Engineer: A phenylalanine on a helix near the C-terminus stands out in this site on our target, the Transposase InsH N-terminal domain-containing protein from Rickettsiales.

The target sequence is: MSEHQITMVSLDELVSTDHQYRRFKSLFNFKAVERELLVLETEANYKGYGTLRLFKCLLLQFMEDLSDRELECYLADSNAGKWFCDFALTKTTPDYSVFSKIRKKIGTNLLSKIFTNFGSVER

The starting nanobody is: QLQLVESGGGLVQPGGSLRLSCEASGFTSRINIMGWYRQAPGKQRELVAFIESKGITIYADSVKGRFTISRDNAKNTVYLQMNSLRPEDTAIYYCAALAKVSNRPYRYWGKGTPVTVSS

The predicted pose of the binder on its target:
């Protein structure tokens, strides 16, 4: 009896309130990039994942210092990663070729946006 | 203390080449992104090139095919090979880095190295 019971929980409940991804997600101003990313979405189909979600995947890739293939595996296995990128727990996550394609489409704006959206340290 | 120190700037004729270097010191963790911005007098600072620690590169359209960024992770050093230089490449070139320190991302800037392209 007990071995067949599954407690239904949201993905948000599976990620601790102190998780570093919550802090990083709050530090990035996604509204500053949403309009530009939506324009890219109307110009290209990225298998229905959405350009903003894929940008979040690339931001996660930066934070964890992952290759495209490592990112694919990480997202498939990590509840915190799925949470950060706004994947539902049961949604199929992208393969590595999707990340390569979206990176080329965003171009220099990707790294520049990542770079400019975090605090500056001058000395 | 965390520092980025540029070198290799100078005066060069159109069509010439320069190689910029930027050494990062005082960093105890891996630097996720290193690269270059430039700023010409009276203009906004603009992206030139970035390279991630895993080798992914991004170039501004204005420098593609002429500039090459590379990095030596063991030395925490980034290089910018600038070929086929034009007068419009004249600017102060700033080294830039984005690194996680205590699980927080921080941006770092160098003091800049001037590059002048004129006959």
């Amino acid at each position: 009896m007990s071995e067949h019971q599954i407690t239904m929980v949201s993905l948000d409940e599976l990620v601790s309130t102190d998780h570093q991804y919550r802090r990083f997600k709050s530090l990035f101003n996604f509204k500053a990039v949403e309009r530009e990313l939506l324009v890219l979405e109307t110009e290209a189909n990225y298998k229905g994942y959405g350009t903003l979600r894929l940008f979040k995947c690339l931001l996660l890739q930066f934070m964890e210092d992952l290759s495209d293939r490592e990112l694919e595996c990480y997202l498939a296995d990590s509840n915190a990663g799925k949470w950060f990128c706004d994947f539902a727990l049961t949604k199929t996550t992208p393969d590595y070729s999707v990340f390569s394609k979206i990176r080329k489409k965003i171009g220099t704006n990707l790294l520049s946006k990542i770079f400019t959206n975090f605090g500056s340290v001058e000395r | 203390q965390l520092q980025l120190v540029e070198s290799g700037g100078g005066l060069v004729q159109p069509g010439g080449s320069l190689r910029l270097s930027c050494e990062a010191s005082g960093f105890t963790s891996r630097i996720n992104i290193m690269g270059w911005y430039r700023q010409a007098p009276g203009k906004q600072r603009e992206l030139v090139a970035f390279i991630e620690s895993k080798g992914i590169t991004i170039y501004a359209d204005s420098v593609k095919g002429r500039f090459t960024i590379s990095r030596d992770n063991a030395k925490n050093t980034v290089y910018l090979q600038m070929n086929s230089l034009r007068p419009e490449d004249t600017a102060i070139y700033y080294c830039a880095a984005l690194a996680k320190v205590s699980n927080r991302p921080y941006r770092y800037w160098g003091k800049g190295t001037p590059v002048t392209v004129s006959s």

Analyst: That is target Phe115, numbering each chain sequentially, with no antibody scheme. All structures and binding outcomes here are computed predictions, and none is measured.

Engineer: What does L98H+R107Q do in the binder's CDR3?

Analyst: The start has no reliable pose, so the old contacts are unknown. By the model, this variant is less likely to bind. It has no reliable pose either, leaving the result unexplained.

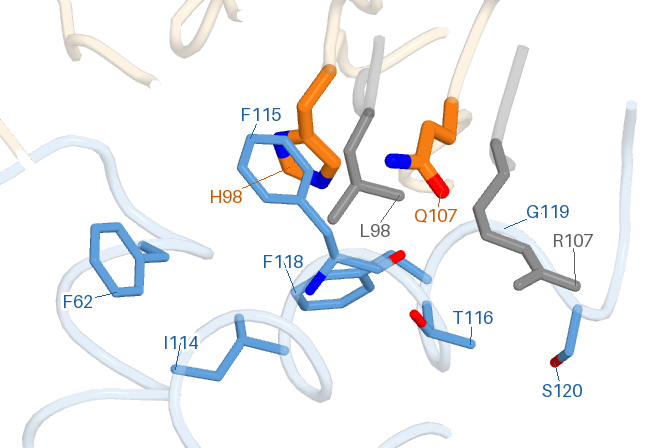
L98H+R107Q near target Phe115 and Phe118, with old side chains gray, new ones orange and target residues blue. In every panel, a dashed line is a polar contact in that particular model; the discussion ignores those that don't recur across predictions.

Engineer: And E52T+S53R, in CDR2 of the starting design?

Analyst: Again the old contacts are unknown. The model finds this variant far more likely to bind, making it the best design so far. Thr52 rests against target Phe62, and Arg53 forms a salt bridge with target Asp65. Trading negative charge for positive probably suits that acidic loop, though neither change is isolated.

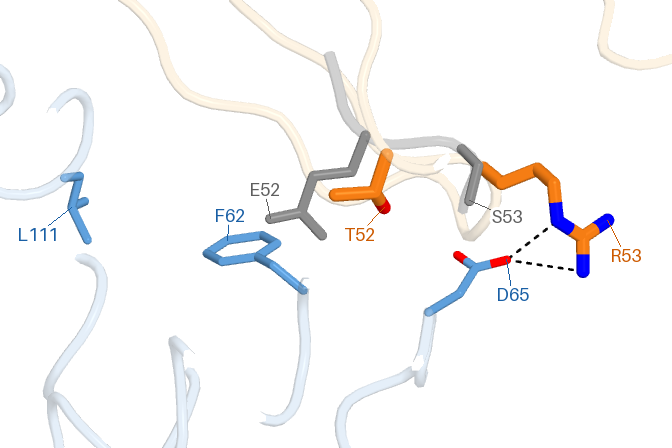
E52T+S53R beside target Phe62, Asp65 and Leu111.

Engineer: With those carried forward, what about R107V?

Analyst: Arg107 touches target Phe115 and Thr116, hydrogen bonding to the latter's backbone. Predicted binding is about as likely as before. Valine keeps Phe115, and its backbone bonds to those of target Gly119 and Val121, perhaps offsetting the losses. Arg107 stays.

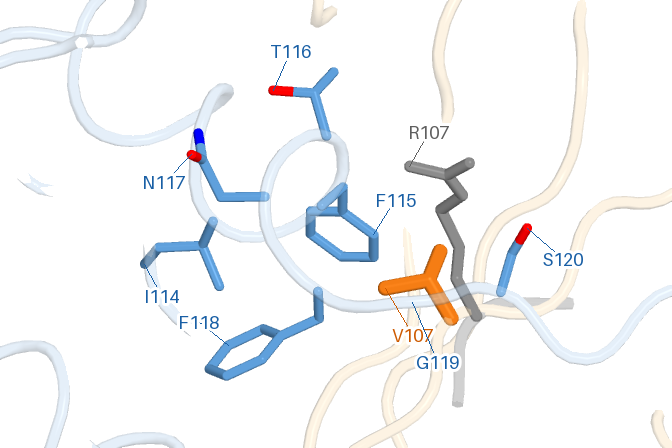
R107V near target Phe115, Thr116 and Gly119.

Engineer: How does N32T+L98W fare?

Analyst: Asn32, in CDR1, hydrogen bonds to the backbone of target Phe62 and Met63, while Leu98 lies against target Phe115 and Phe118. This pair is far less likely to bind in the model. No dependable pose remains, so lost bonds or crowding are only guesses.

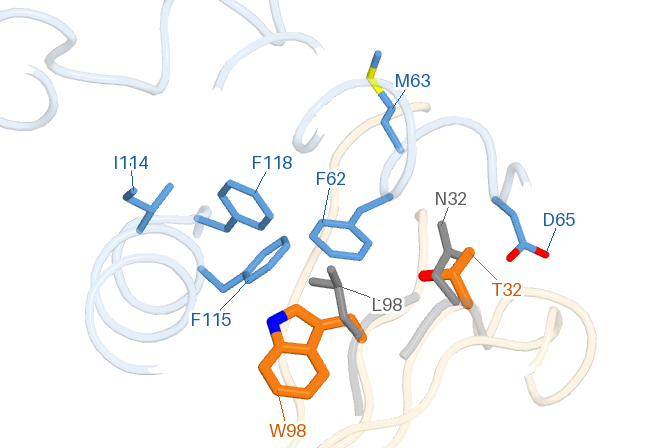
N32T+L98W with target Phe62, Met63, Phe115 and Phe118.

Engineer: What about K54Q, in CDR2?

Analyst: Lys54 runs along target Asp65, Leu66 and Ser67, bonding to the Asp65 backbone and pairing with target Glu70. The computed likelihood of binding hardly moves. Glutamine keeps all but the salt bridge, suggesting that this charge pair is dispensable. The change is not kept.

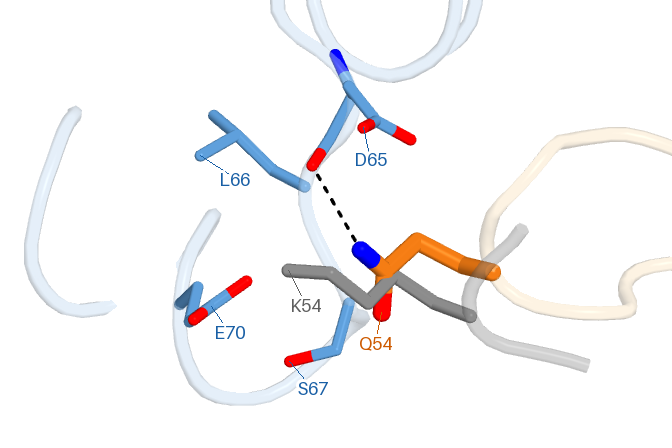
K54Q beside target Asp65, Leu66, Ser67 and Glu70.

Engineer: And L98F+R104T, in CDR3?

Analyst: Leu98 meets target Phe115 and Phe118, and Arg104 grazes target Phe24. Binding becomes far less likely, the model says. Phe98 retains only Phe118, Thr104 brushes target Arg23, and binder Tyr37 and Ala96 lose Phe115. The ring may disrupt packing there, but either change could contribute.

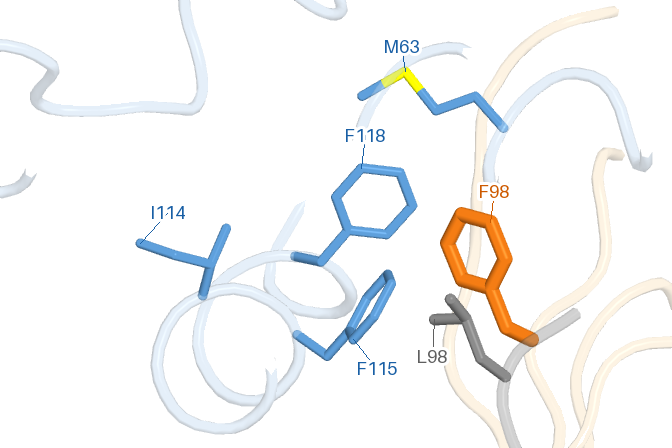
L98F near target Met63, Phe115 and Phe118.

Engineer: What does L98Y do alone?

Analyst: It replaces the same leucine against target Phe115 and Phe118, and the variant is predicted to be far less likely to bind. Tyrosine touches both, but contacts elsewhere go, including binder Arg53's packing on target Asp65. I infer that leucine fits a space where rings sit poorly.

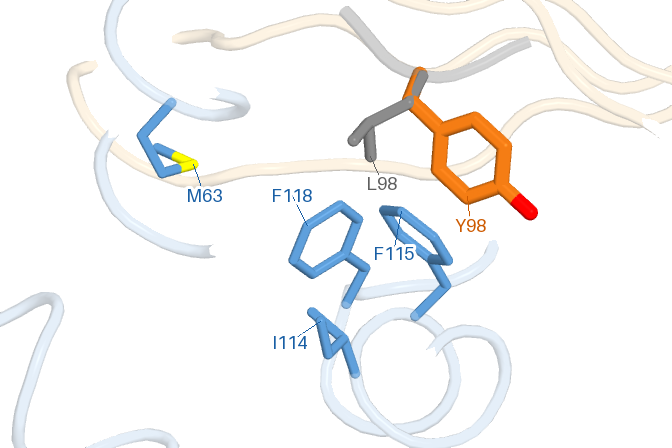
L98Y beside target Phe115 and Phe118.

Engineer: How about P105W, also in CDR3?

Analyst: Pro105 sits on target Phe24, Met63 and Phe118. By the model, this variant is more likely to bind, and it becomes the best design so far. Tryptophan meets the same residues, and binder Arg30 gains contact with target Asp65. The broad indole probably covers this hydrophobic patch more fully.

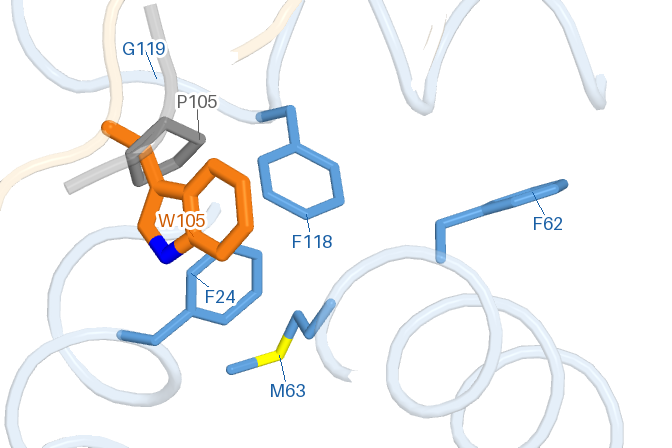
P105W with target Phe24, Met63 and Phe118.

Engineer: Building on that, what does A97V+R107E do?

Analyst: Ala97 skims target Phe115, while Arg107 contacts target Phe115 and Thr116. The model rates the pair less likely to bind. Val97 still only skims, and Glu107 touches Phe115 and target Gly119, without the Thr116 backbone bond. An acid may be poorly suited beside that aromatic ring, though the changes are not separated.

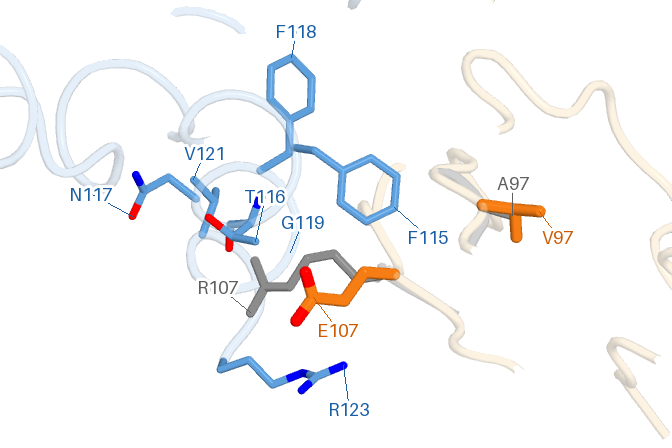
A97V+R107E near target Phe115, Thr116 and Gly119.

Engineer: And N103P+R107V?

Analyst: Binder Asn103, in CDR3, brushes target Gln20, and Arg107 again meets target Phe115 and Thr116. Binding is predicted to be more likely, so both changes join the best design so far. Pro103 remains peripheral, while Val107 lies on target Phe115 and Phe118. Proline may steady the loop as valine adds hydrophobic contact. R107V alone is neutral before Trp105 arrives, so the credit remains uncertain.

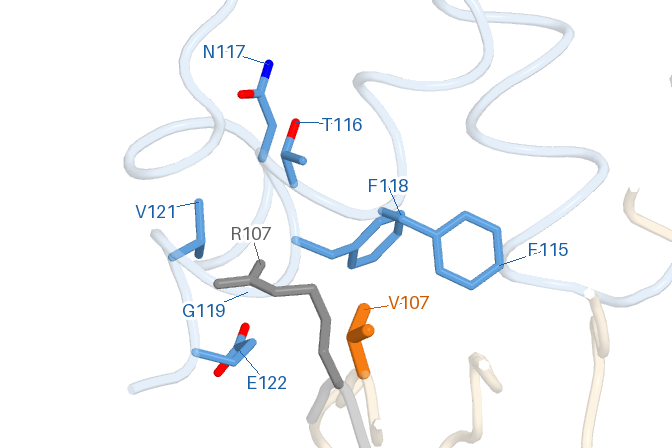
R107V beside target Phe115 and Phe118.

Engineer: From there, what about F50Q+W105Y?

Analyst: Phe50, in CDR2, spans target Phe62 and Phe115. Trp105 now covers target Gln20, Tyr21, Phe24, Met63 and Phe118, and bonds to the Met63 backbone. This variant comes out far less likely to bind in the model. Gln50 scarcely reaches Phe115, while Tyr105 keeps the bond but loses Gln20 and Tyr21. Reduced aromatic coverage at either position could explain it.

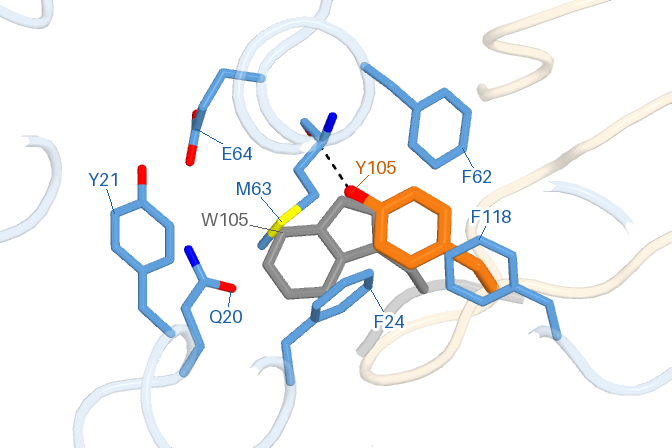
W105Y with target Gln20, Tyr21, Phe24 and Met63.

Engineer: How does T52L+W105Q compare?

Analyst: Thr52 touches target Phe62, and Trp105 covers the patch around target Met63. The model makes binding less likely. Leu52 keeps Phe62, while Gln105 holds only Met63 and its backbone bond. That bond probably cannot substitute for ring packing, although Leu52 may matter too.

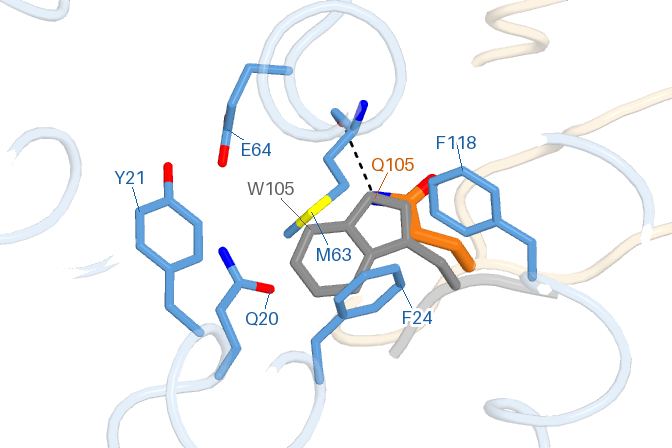
W105Q near target Phe24, Met63 and Phe118.

Engineer: And P103N+W105F?

Analyst: Binder Pro103 grazes target Gln20, at the edge of Trp105's patch. This one is less likely to bind, according to the model. Asn103 makes a backbone hydrogen bond with target Arg23. Phe105 keeps target Phe24, Met63 and Phe118, but lacks tryptophan's reach and hydrogen bond donor. That loss, or a looser loop, may be responsible.

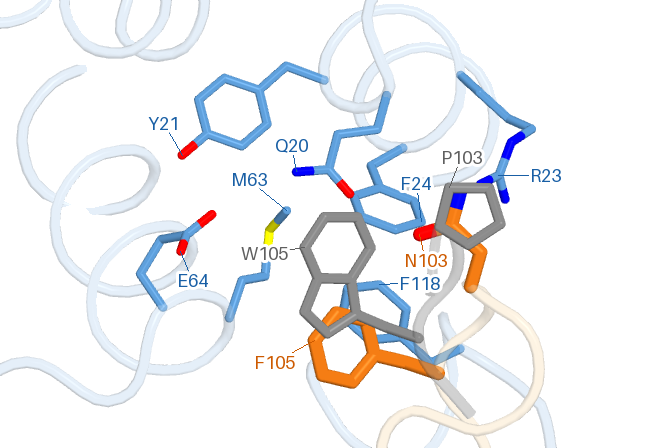
P103N+W105F beside target Gln20, Arg23, Phe24 and Met63.

Engineer: What happens with N32T+Y106K?

Analyst: Asn32 bonds to the backbone of target Phe62 and Met63 and touches target Asp65. Tyr106, in CDR3, meets target Glu122. The prediction is that binding becomes less likely. Thr32 keeps Asp65 without those bonds, and Lys106 touches Glu122 without a salt bridge. Losing the amide's bonds is a plausible cause, but it is not isolated.

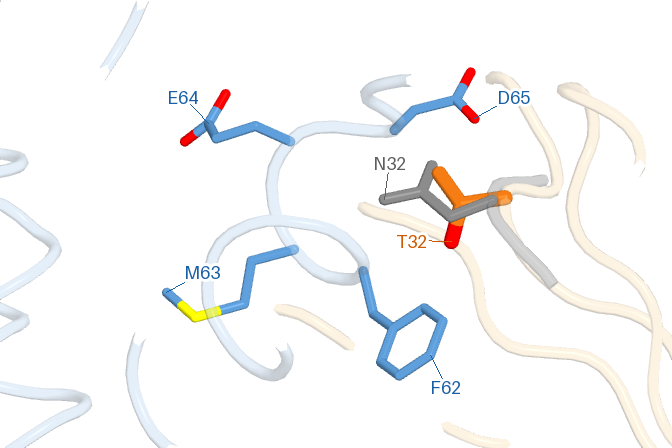
N32T with target Phe62, Met63 and Asp65.

Engineer: What about K54R+W105N?

Analyst: Lys54 follows the target's Asp65 loop and pairs with its Glu70, while Trp105 fills the Met63 patch. By the model, the variant is far less likely to bind. Arg54 retains just the salt bridge, and Asn105 just target Phe118. Lost packing at both positions seems the likely cost.

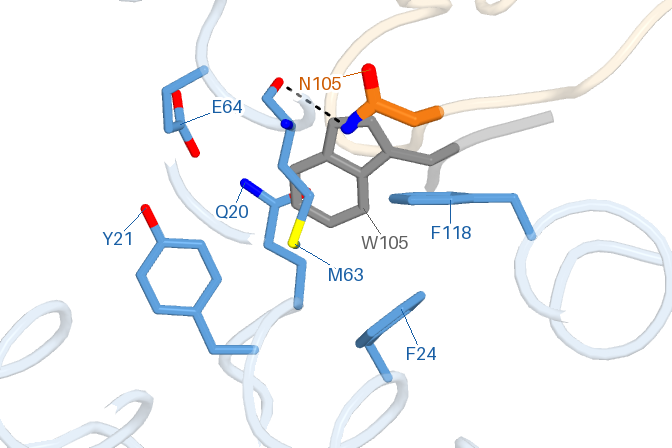
W105N near target Phe24, Met63 and Phe118.

Engineer: And K100P+R104P, in CDR3?

Analyst: Lys100 hydrogen bonds to target Gln20. Arg104 touches target Glu122 and the like-charged target Arg23. Modelled binding is far less likely. Neither proline keeps a lasting contact, and binder Trp105 loses target Gln20 and Tyr21, suggesting that the constrained backbone reshapes the loop.

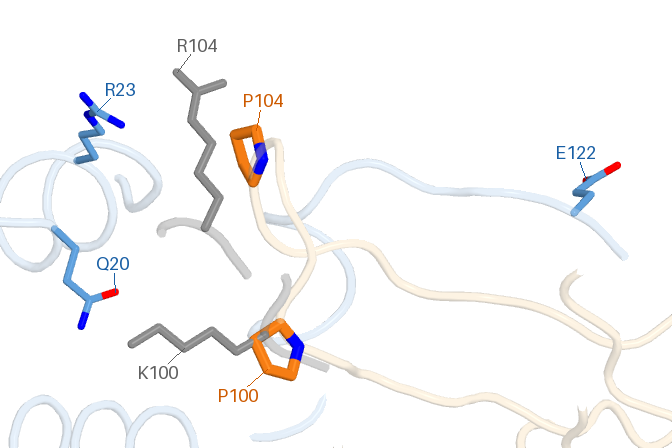
K100P+R104P beside target Gln20, Arg23 and Glu122.

Engineer: How does W105F+V107P fare?

Analyst: Trp105 covers the target's Met63 patch, and Val107 rests on target Phe115 and Phe118. The model judges this pair far less likely to bind. Phe105 again loses reach and the backbone bond, and Pro107 meets only target Gly119. Giving up valine's contact with both target phenylalanines probably adds to the cost.

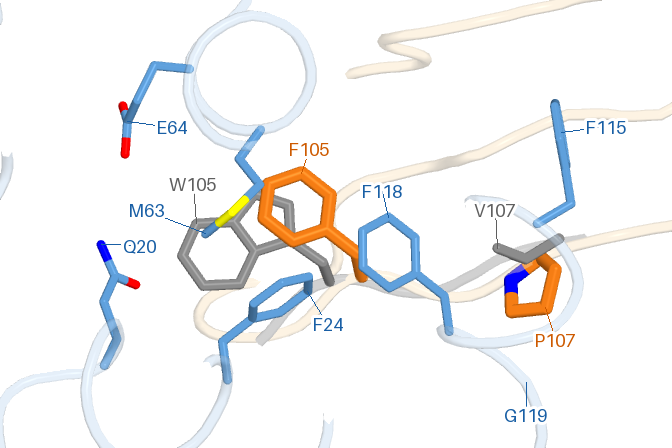
W105F+V107P with target Met63, Phe115, Phe118 and Gly119.

Engineer: Which design is best overall?

Analyst: The one carrying E52T+S53R+N103P+P105W+R107V. It has a confidently predicted interface and, by the model, is far more likely to bind than the start.

Its sequence is: QLQLVESGGGLVQPGGSLRLSCEASGFTSRINIMGWYRQAPGKQRELVAFITRKGITIYADSVKGRFTISRDNAKNTVYLQMNSLRPEDTAIYYCAALAKVSPRWYVYWGKGTPVTVSS

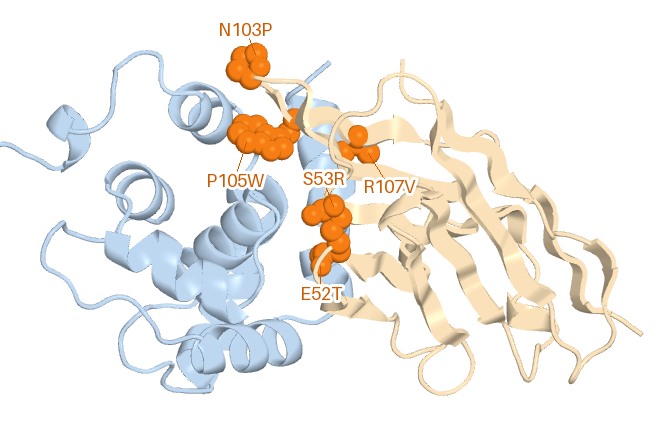
The whole final complex, with the target pale blue, the binder pale orange and side chains that differ from the start as orange spheres.

Engineer: So what does this target want from a binder?

Analyst: The predictions favor hydrophobic cover over target Phe62, Phe115 and Phe118, supplied by binder Ile33, Phe50, Leu98, Val107 and framework Tyr37. At binder position 105 they favor tryptophan, which combines broad packing with a bond to the target's Met63 backbone.

Around the target's Asp65 loop, they favor polar and basic partners: binder Arg30 and Arg53 for salt bridges, Asn32 for backbone bonds, and lysine or glutamine at 54. Binder Thr52 is favored together with Arg53, and Pro103 together with Val107.

They argue against rings at binder position 98, smaller replacements for Trp105, glutamine at 50, threonine at 32, and prolines at 100, 104 and 107. Of those warnings, only tyrosine at 98 rests on a single change, so the others are less certain.